The site on this PilT protein domain protein from the Microgenomates group posed a mixed chemical problem. Its largely helical surface interspersed aromatic rings with acidic, basic and amide side chains, so a binder had to cover nonpolar patches while satisfying the polar groups beside them.

Target sequence: MTNIVLDASLAAKWYLRDESDAQTADAIFYDYENDYVQIYFPPLAIYELGNILFTANLRKRITKPDGEKSFKNFIQHPFEYKIPPYANALQLSYRLNITFYDAAYIVLADELKCSFYTGDEKLYKKVKKDFDFIYYLEQYSPRYPSDLK

Starting minibinder, 86 residues: MRRLSPEELVEAARALYFLYAALSREEFERYKAYKREERAEDARRGSPRSEALREAARRLRFMLRFVPLDPEERAEVEAVYEQLEQ

All structures and outcomes were computed, with each change in binding judged from a predicted interface rather than measured. Mutations were made in the binder, and each design was built from and compared with the working design, the most favorable found up to that point.

The first design carried Phe18→Ile, and computed binding went down sharply. The phenylalanine, in the binder's first helix, had rested against target Trp14, Tyr15 and Phe29 while its backbone hydrogen-bonded to target Asn73. With isoleucine, the binder could not be placed reliably. A smaller, branched side chain probably could not replace a flat ring in this aromatic cluster.

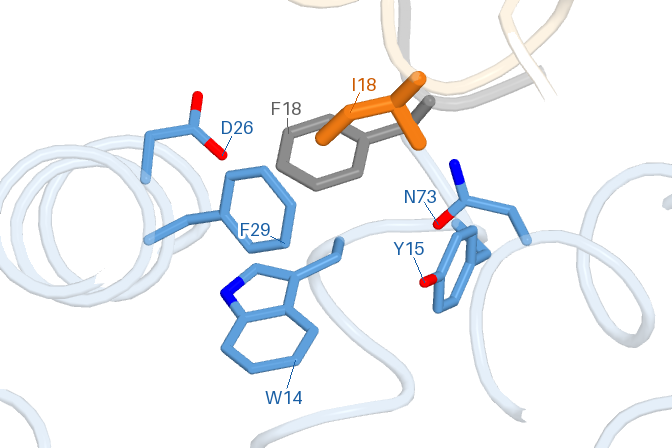
Phe18→Ile near target Trp14, Tyr15, Phe29 and Asn73, with the old side chain gray, the new one orange and target residues blue. In every panel, a dashed line is a polar contact in that particular model; only those that persist from model to model count as bonds in the text.

With Leu19→Arg, at the next position, computed binding went up. Leucine had lain against target Asp66 and Lys69, offering nothing to either charge. Arginine stayed against Asp66 and formed a salt bridge with it, a plausible source of the gain. Elsewhere, binder Arg25 paired with target Glu80, and binder Tyr17 traded a hydrogen bond to target Glu33 for a backbone one to target Asn73. This became the working design.

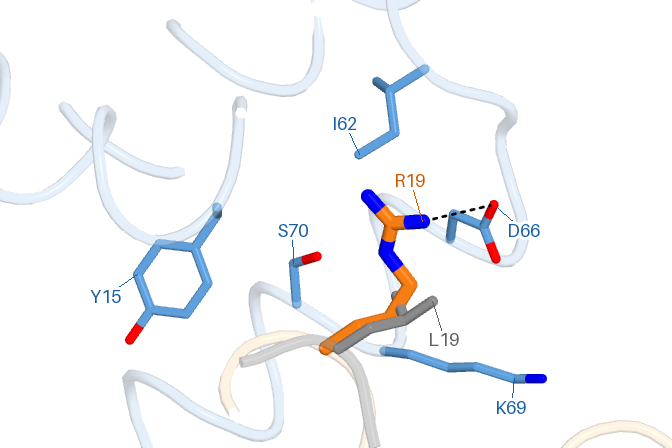
Leu19→Arg with target Tyr15, Asp66, Lys69 and Ser70.

Combining Arg14→Tyr, Ser24→Ala and Lys32→Asp sent computed binding far down and left no dependable model of the complex. Binder Arg14 and Lys32 had formed salt bridges with target Asp26 and Asp35, respectively, whereas the loop serine had only grazed the target. Removing two positive charges and adding a negative one seemed ill suited to this acidic stretch, although no single mutation could be blamed.

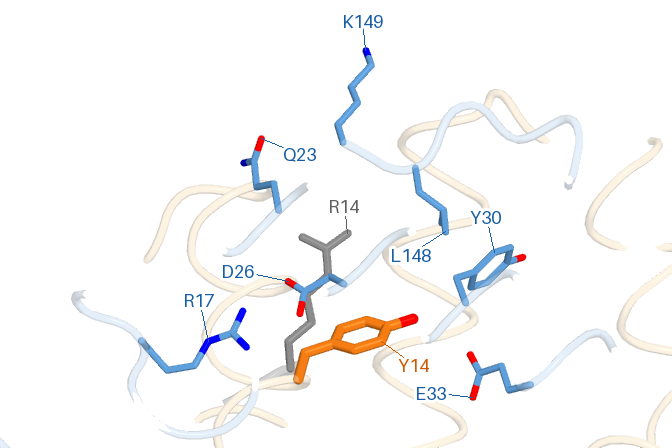
Arg14→Tyr laid onto the earlier design's pose, with target Gln23, Asp26, Tyr30 and Glu33.

Computed binding went down with Arg39→Lys, in the second helix. Arginine had hydrogen-bonded to target Tyr30 and Asn34, but lysine held only Asn34. Since the charge was unchanged, the loss suggested that arginine's broad guanidinium group mattered for spanning separate partners.

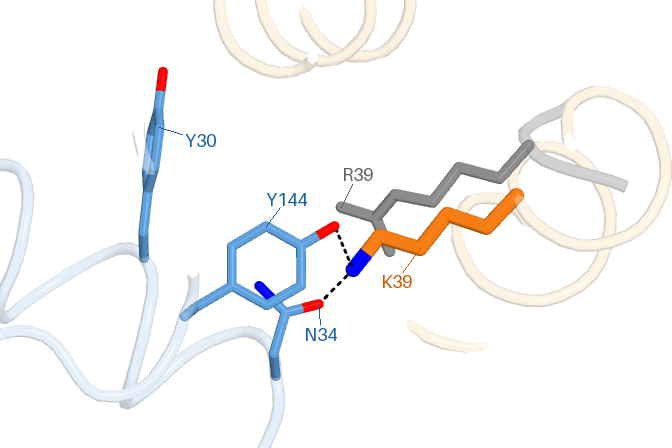
Arg39→Lys with target Tyr30, Asn34 and Tyr144.

The design bearing Ala15→Pro, Ala52→Arg and Arg59→Ser showed a large drop in computed binding. Proline preserved alanine's contact with target Arg17, but it lacks a backbone amide hydrogen and may have strained the first helix. In the third helix, the new arginine lost alanine's contact with target Leu148, and serine gave up a salt bridge to target Glu33. Any of these could have contributed.

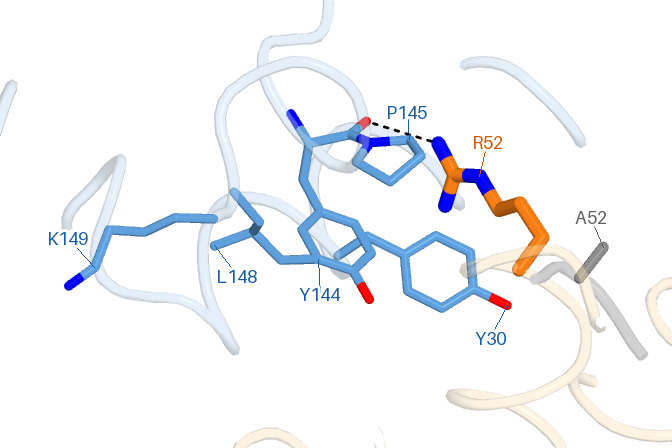
Ala52→Arg with target Tyr30, Tyr144 and Leu148.

Lys32→Arg, made alone in the second helix, drove computed binding steeply down. The local contacts did not explain this, since arginine kept lysine's contact with target Glu33 and salt bridge to Asp35, and added hydrogen bonds to the backbone of target Tyr32 and Glu33. Farther away, binder Phe18 and Ala22 lost interactions with target Asn73, and binder Arg25 parted from target Glu80, hinting that the binder had shifted in this design.

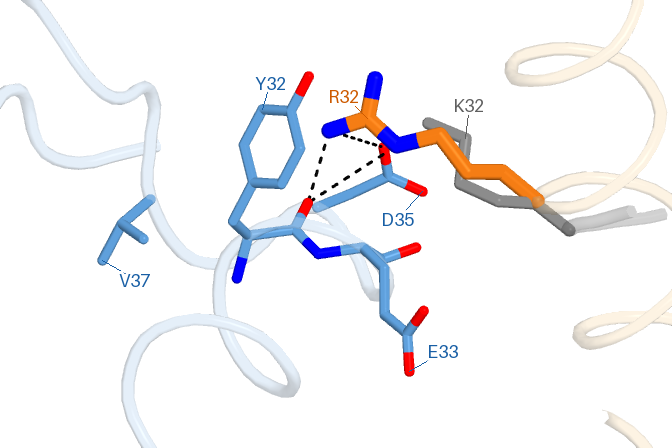
Lys32→Arg with target Tyr32, Glu33 and Asp35.

When Arg19→Lys was paired with Tyr20→Glu, computed binding went down. Lysine touched target Asp66 and Lys69 but made no salt bridge. Binder Tyr20 had lain against target Lys69, and glutamate, despite its complementary charge, found no lasting partner. Binder Phe18 and Ala22 also lost interactions with target Asn73. The pair alone could not show which mutation was responsible.

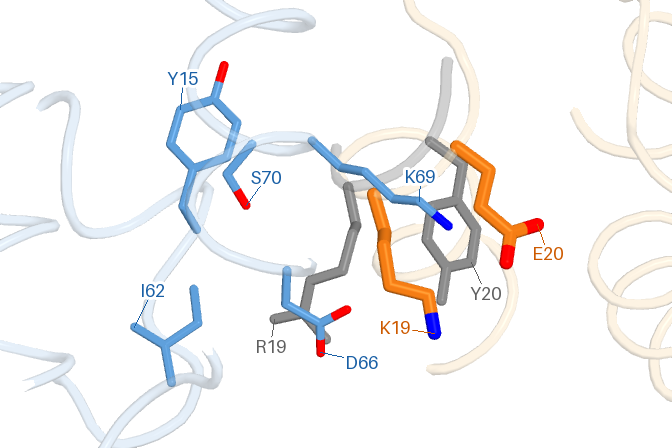
Arg19→Lys and Tyr20→Glu with target Asp66, Lys69 and Ser70.

A large fall in computed binding followed Leu23→Phe, in the loop between the first two helices. Leucine had only skimmed target Gln76, His77 and Pro78, whereas phenylalanine settled against His77. However, binder Ala22 lost contact with target Asn73, and binder Arg25 lost its salt bridge to target Glu80. The rigid ring may have gained its contact by displacing its neighbors.

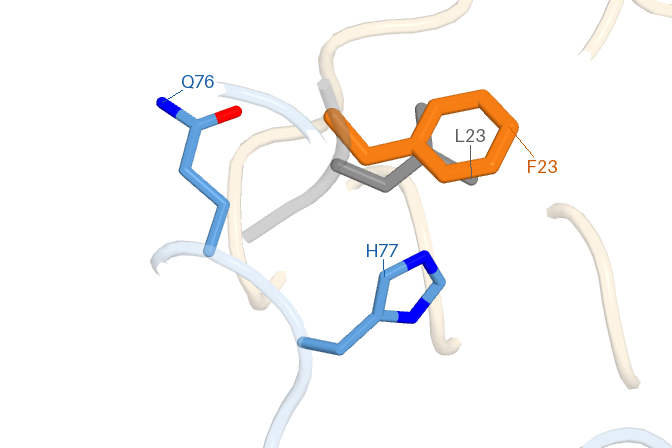
Leu23→Phe with target Gln76 and His77.

Phe18→Leu and Ala21→Leu together took computed binding far down, and the binder's position became uncertain. The first removed the ring from target Trp14, Tyr15 and Phe29. The second added bulk to a loop residue whose backbone had hydrogen-bonded to target Asn73. The result agreed with the need for a ring suggested by Phe18→Ile, though crowding in the loop could also have contributed.

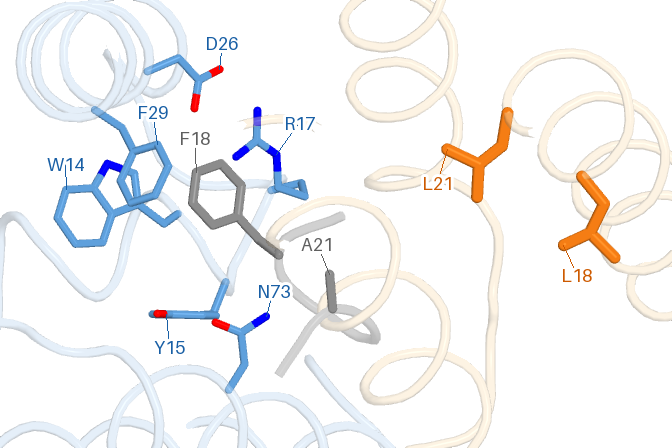
Phe18→Leu and Ala21→Leu laid onto the earlier design's pose, with target Trp14, Tyr15, Phe29 and Asn73.

Ser24→Gly with Tyr31→Leu left computed binding about level. Glycine, like serine, stayed at the fringe of target Gln76 and Pro78, while leucine, in the second helix, sat closer against target Glu33 than tyrosine had. Binder Tyr17 and Ala21 lost backbone hydrogen bonds to target Asn73, but Tyr17 regained its bond to target Glu33. Gains and losses may have canceled, and neither mutation was carried forward.

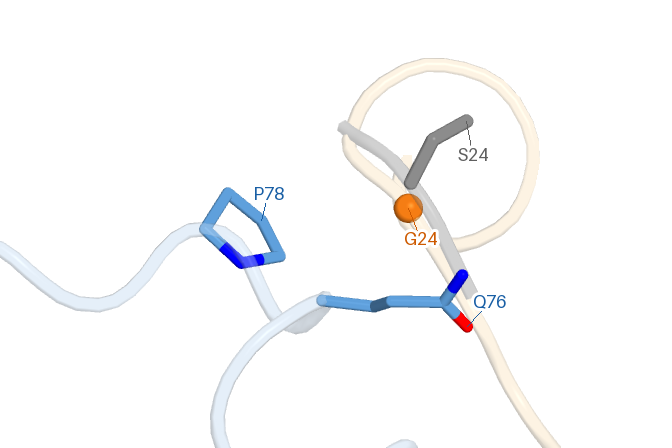
Ser24→Gly with target Gln76 and Pro78.

For Ser24→His, Arg25→Lys and Glu73→Asp, computed binding went down heavily, and no trustworthy binding arrangement emerged. Binder Arg25 had lain on target Pro78, hydrogen-bonded to its backbone and paired with target Glu80. Binder Glu73, in the fourth helix, had formed a salt bridge with target Lys69. Both replacements kept their charge but shortened their reach, while histidine enlarged a peripheral loop residue. These possible costs could not be separated.

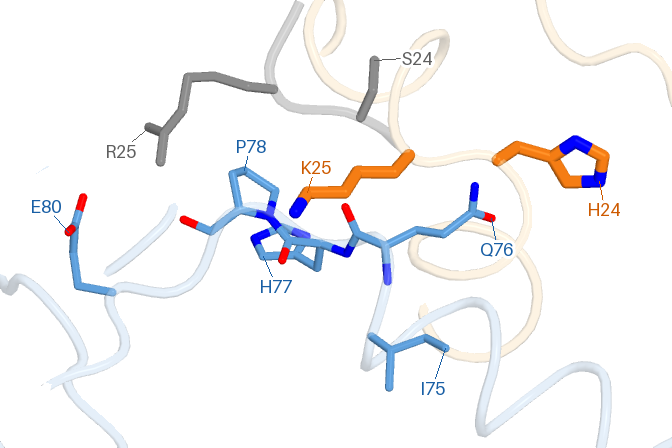
Arg25→Lys and Ser24→His laid onto the earlier design's pose, with target Gln76, Pro78 and Glu80.

Arg19→Lys on its own made computed binding go down. This time lysine retained both the contact and the salt bridge with target Asp66, so that pairing alone did not account for the preference for arginine. The flat guanidinium group may have offered better geometry, and binder Arg14 also came near the like-charged target Arg17. The earlier decline with Arg19→Lys and Tyr20→Glu therefore need not have come from the glutamate.

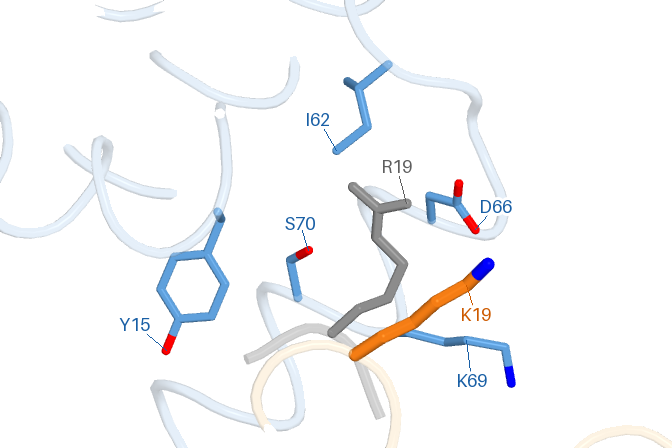
Arg19→Lys with target Tyr15, Asp66, Lys69 and Ser70.

Under Lys32→Asn and Arg39→Tyr, computed binding went far down, with no credible placement of the binder. Asparagine could not reproduce lysine's salt bridge to target Asp35, and tyrosine replaced the arginine that had linked target Tyr30 and Asn34. Stripping two positive charges from the second helix probably suited this acidic region poorly, though their individual shares were unknown.

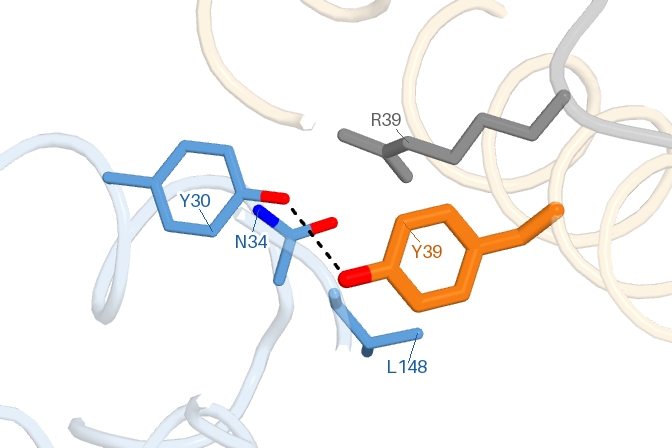
Arg39→Tyr with target Tyr30, Asn34 and Leu148.

Tyr31→Leu and Lys35→Met, both in the second helix, sent computed binding up. Leucine, like tyrosine, only brushed target Glu33, and methionine abandoned lysine's salt bridge to that residue without finding a stable contact. These changes did not explain the gain. Nearby, binder Arg14 and Arg59 came against target Tyr30, and binder Glu55 left that ring and hydrogen-bonded to target Tyr144, suggesting a small resettling. Both mutations entered the working design, with neither singled out as the cause.

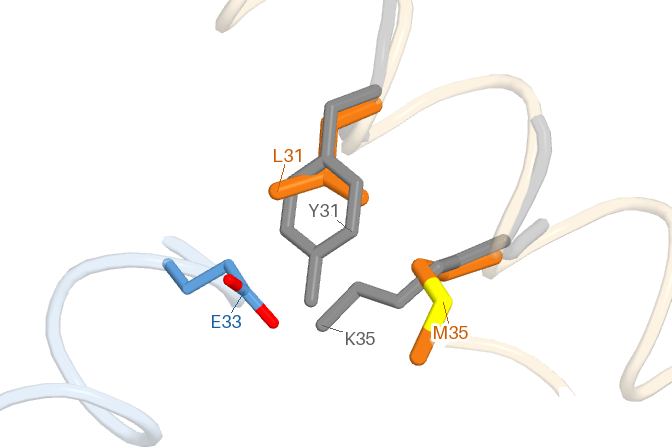
Tyr31→Leu and Lys35→Met with target Glu33.

With Ser24→Asp, Lys32→Arg and Tyr34→Phe, computed binding went up. Aspartate remained marginal to target Gln76 and Pro78, and position 34 had no persistent target contact with either ring. Arginine kept the salt bridge to target Asp35 and hydrogen-bonded to the backbone of target Glu33. Binder Arg19 gained a hydrogen bond to target Ser70, and binder Arg39 a salt bridge to target Glu33. Because Lys32→Arg alone had been strongly unfavorable earlier, its effect appeared to depend on the surrounding sequence. All three were carried into the working design.

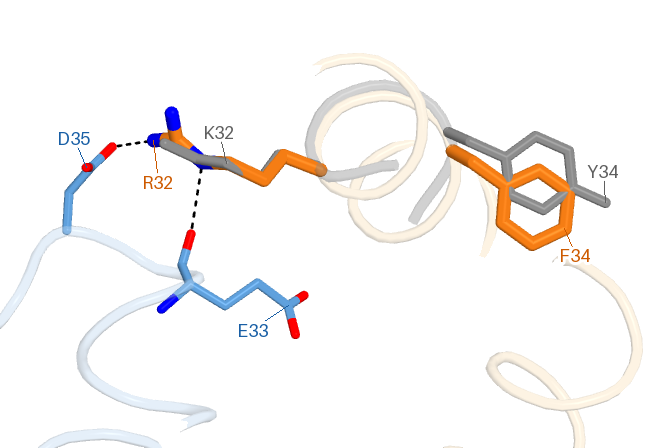
Lys32→Arg and Tyr34→Phe with target Glu33 and Asp35.

Glu51→Arg and Glu55→Asn, in the third helix, brought computed binding down. Arginine lay against and hydrogen-bonded to target Tyr144, which the glutamate had scarcely reached. Asparagine stayed against target Tyr30 and added a hydrogen bond there, but lost the contact binder Glu55 had made with Tyr144. Binder Tyr17 lost its backbone bond to target Asn73, and binder Phe28 left target Phe29. The new bonds may have come at the expense of the wider fit.

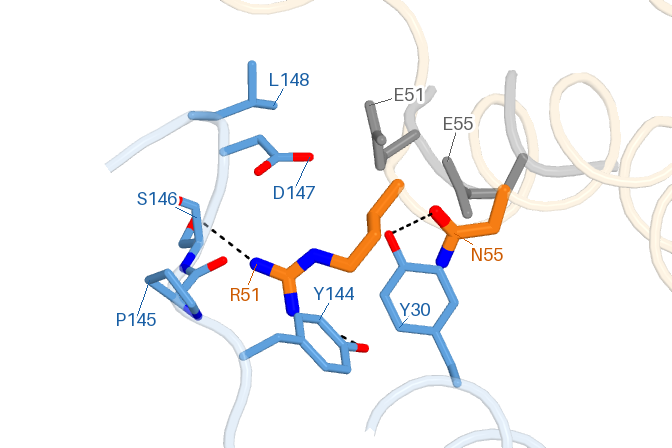
Glu51→Arg and Glu55→Asn with target Tyr30, Tyr144 and Asp147.

Computed binding held roughly steady with Ala22→Ser, Leu23→Met and Leu31→Tyr. Alanine had touched target Lys72 and Asn73, with a backbone hydrogen bond to Gln76, whereas serine kept the Lys72 contact and bonded to the backbone of Asn73. Methionine stayed as peripheral as leucine. The restored tyrosine lay against and hydrogen-bonded to target Glu33, while binder Arg19 lost its bond to target Ser70. With no net advantage, the working design was retained.

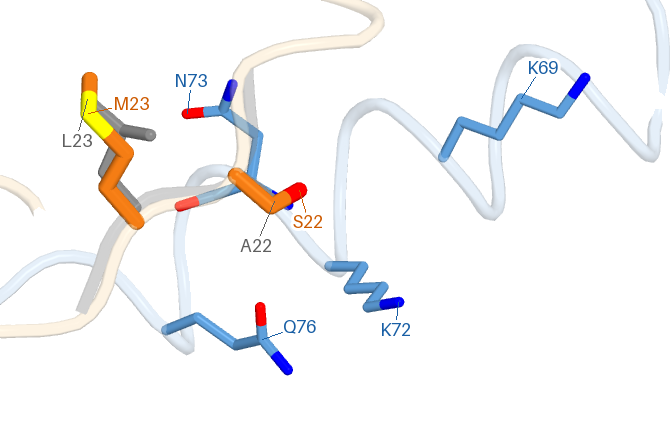
Ala22→Ser and Leu23→Met with target Lys72, Asn73 and Gln76.

The best design overall thus carried Leu19→Arg, Ser24→Asp, Tyr31→Leu, Lys32→Arg, Tyr34→Phe and Lys35→Met. Its computed binding was far above that of the start, and its interface was predicted with confidence.

Final sequence: MRRLSPEELVEAARALYFRYAALDREEFERLRAFMREERAEDARRGSPRSEALREAARRLRFMLRFVPLDPEERAEVEAVYEQLEQ

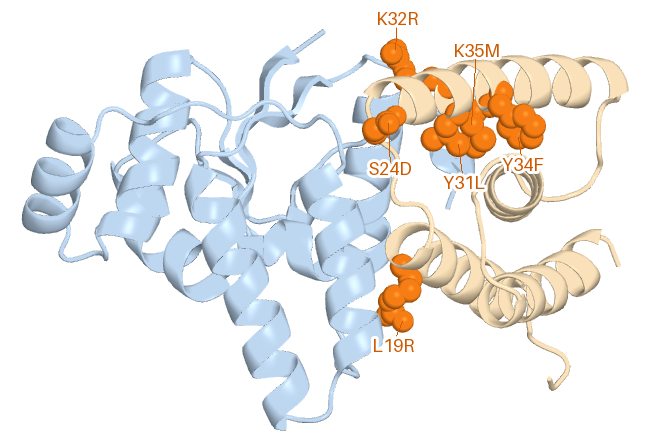
The final complex, with the target pale blue, the binder pale orange and side chains that differ from the start as orange spheres.

The predictions favored a binder with an aromatic center and long charged side chains around it. Single mutations gave the clearest support to phenylalanine at binder position 18, against target Trp14, Tyr15 and Phe29, and to arginine over lysine at positions 19 and 39. The former arginine paired with target Asp66, and the latter ultimately reached target Glu33, Asn34 and Tyr144. Binder Tyr17 and Phe28 also covered target Phe29, although neither was varied.

Support was less direct for positions changed only in combination. The favored design kept binder Arg14 and Arg59 at target Asp26, binder Arg25 on target Pro78, binder Glu73 at target Lys69, and small residues at binder positions 21 and 22 beside target Asn73. Binder position 32 appeared to need a positive charge for target Asp35, with the choice of lysine or arginine depending on context. Positions 24 and 31 accepted several side chains, and the salt bridge from position 35 was dispensable. The predictions argued against replacing the ring at binder position 18 with an aliphatic group, putting phenylalanine at position 23, shortening the interface arginines, or removing several positive charges at once opposite the target's acidic stretch.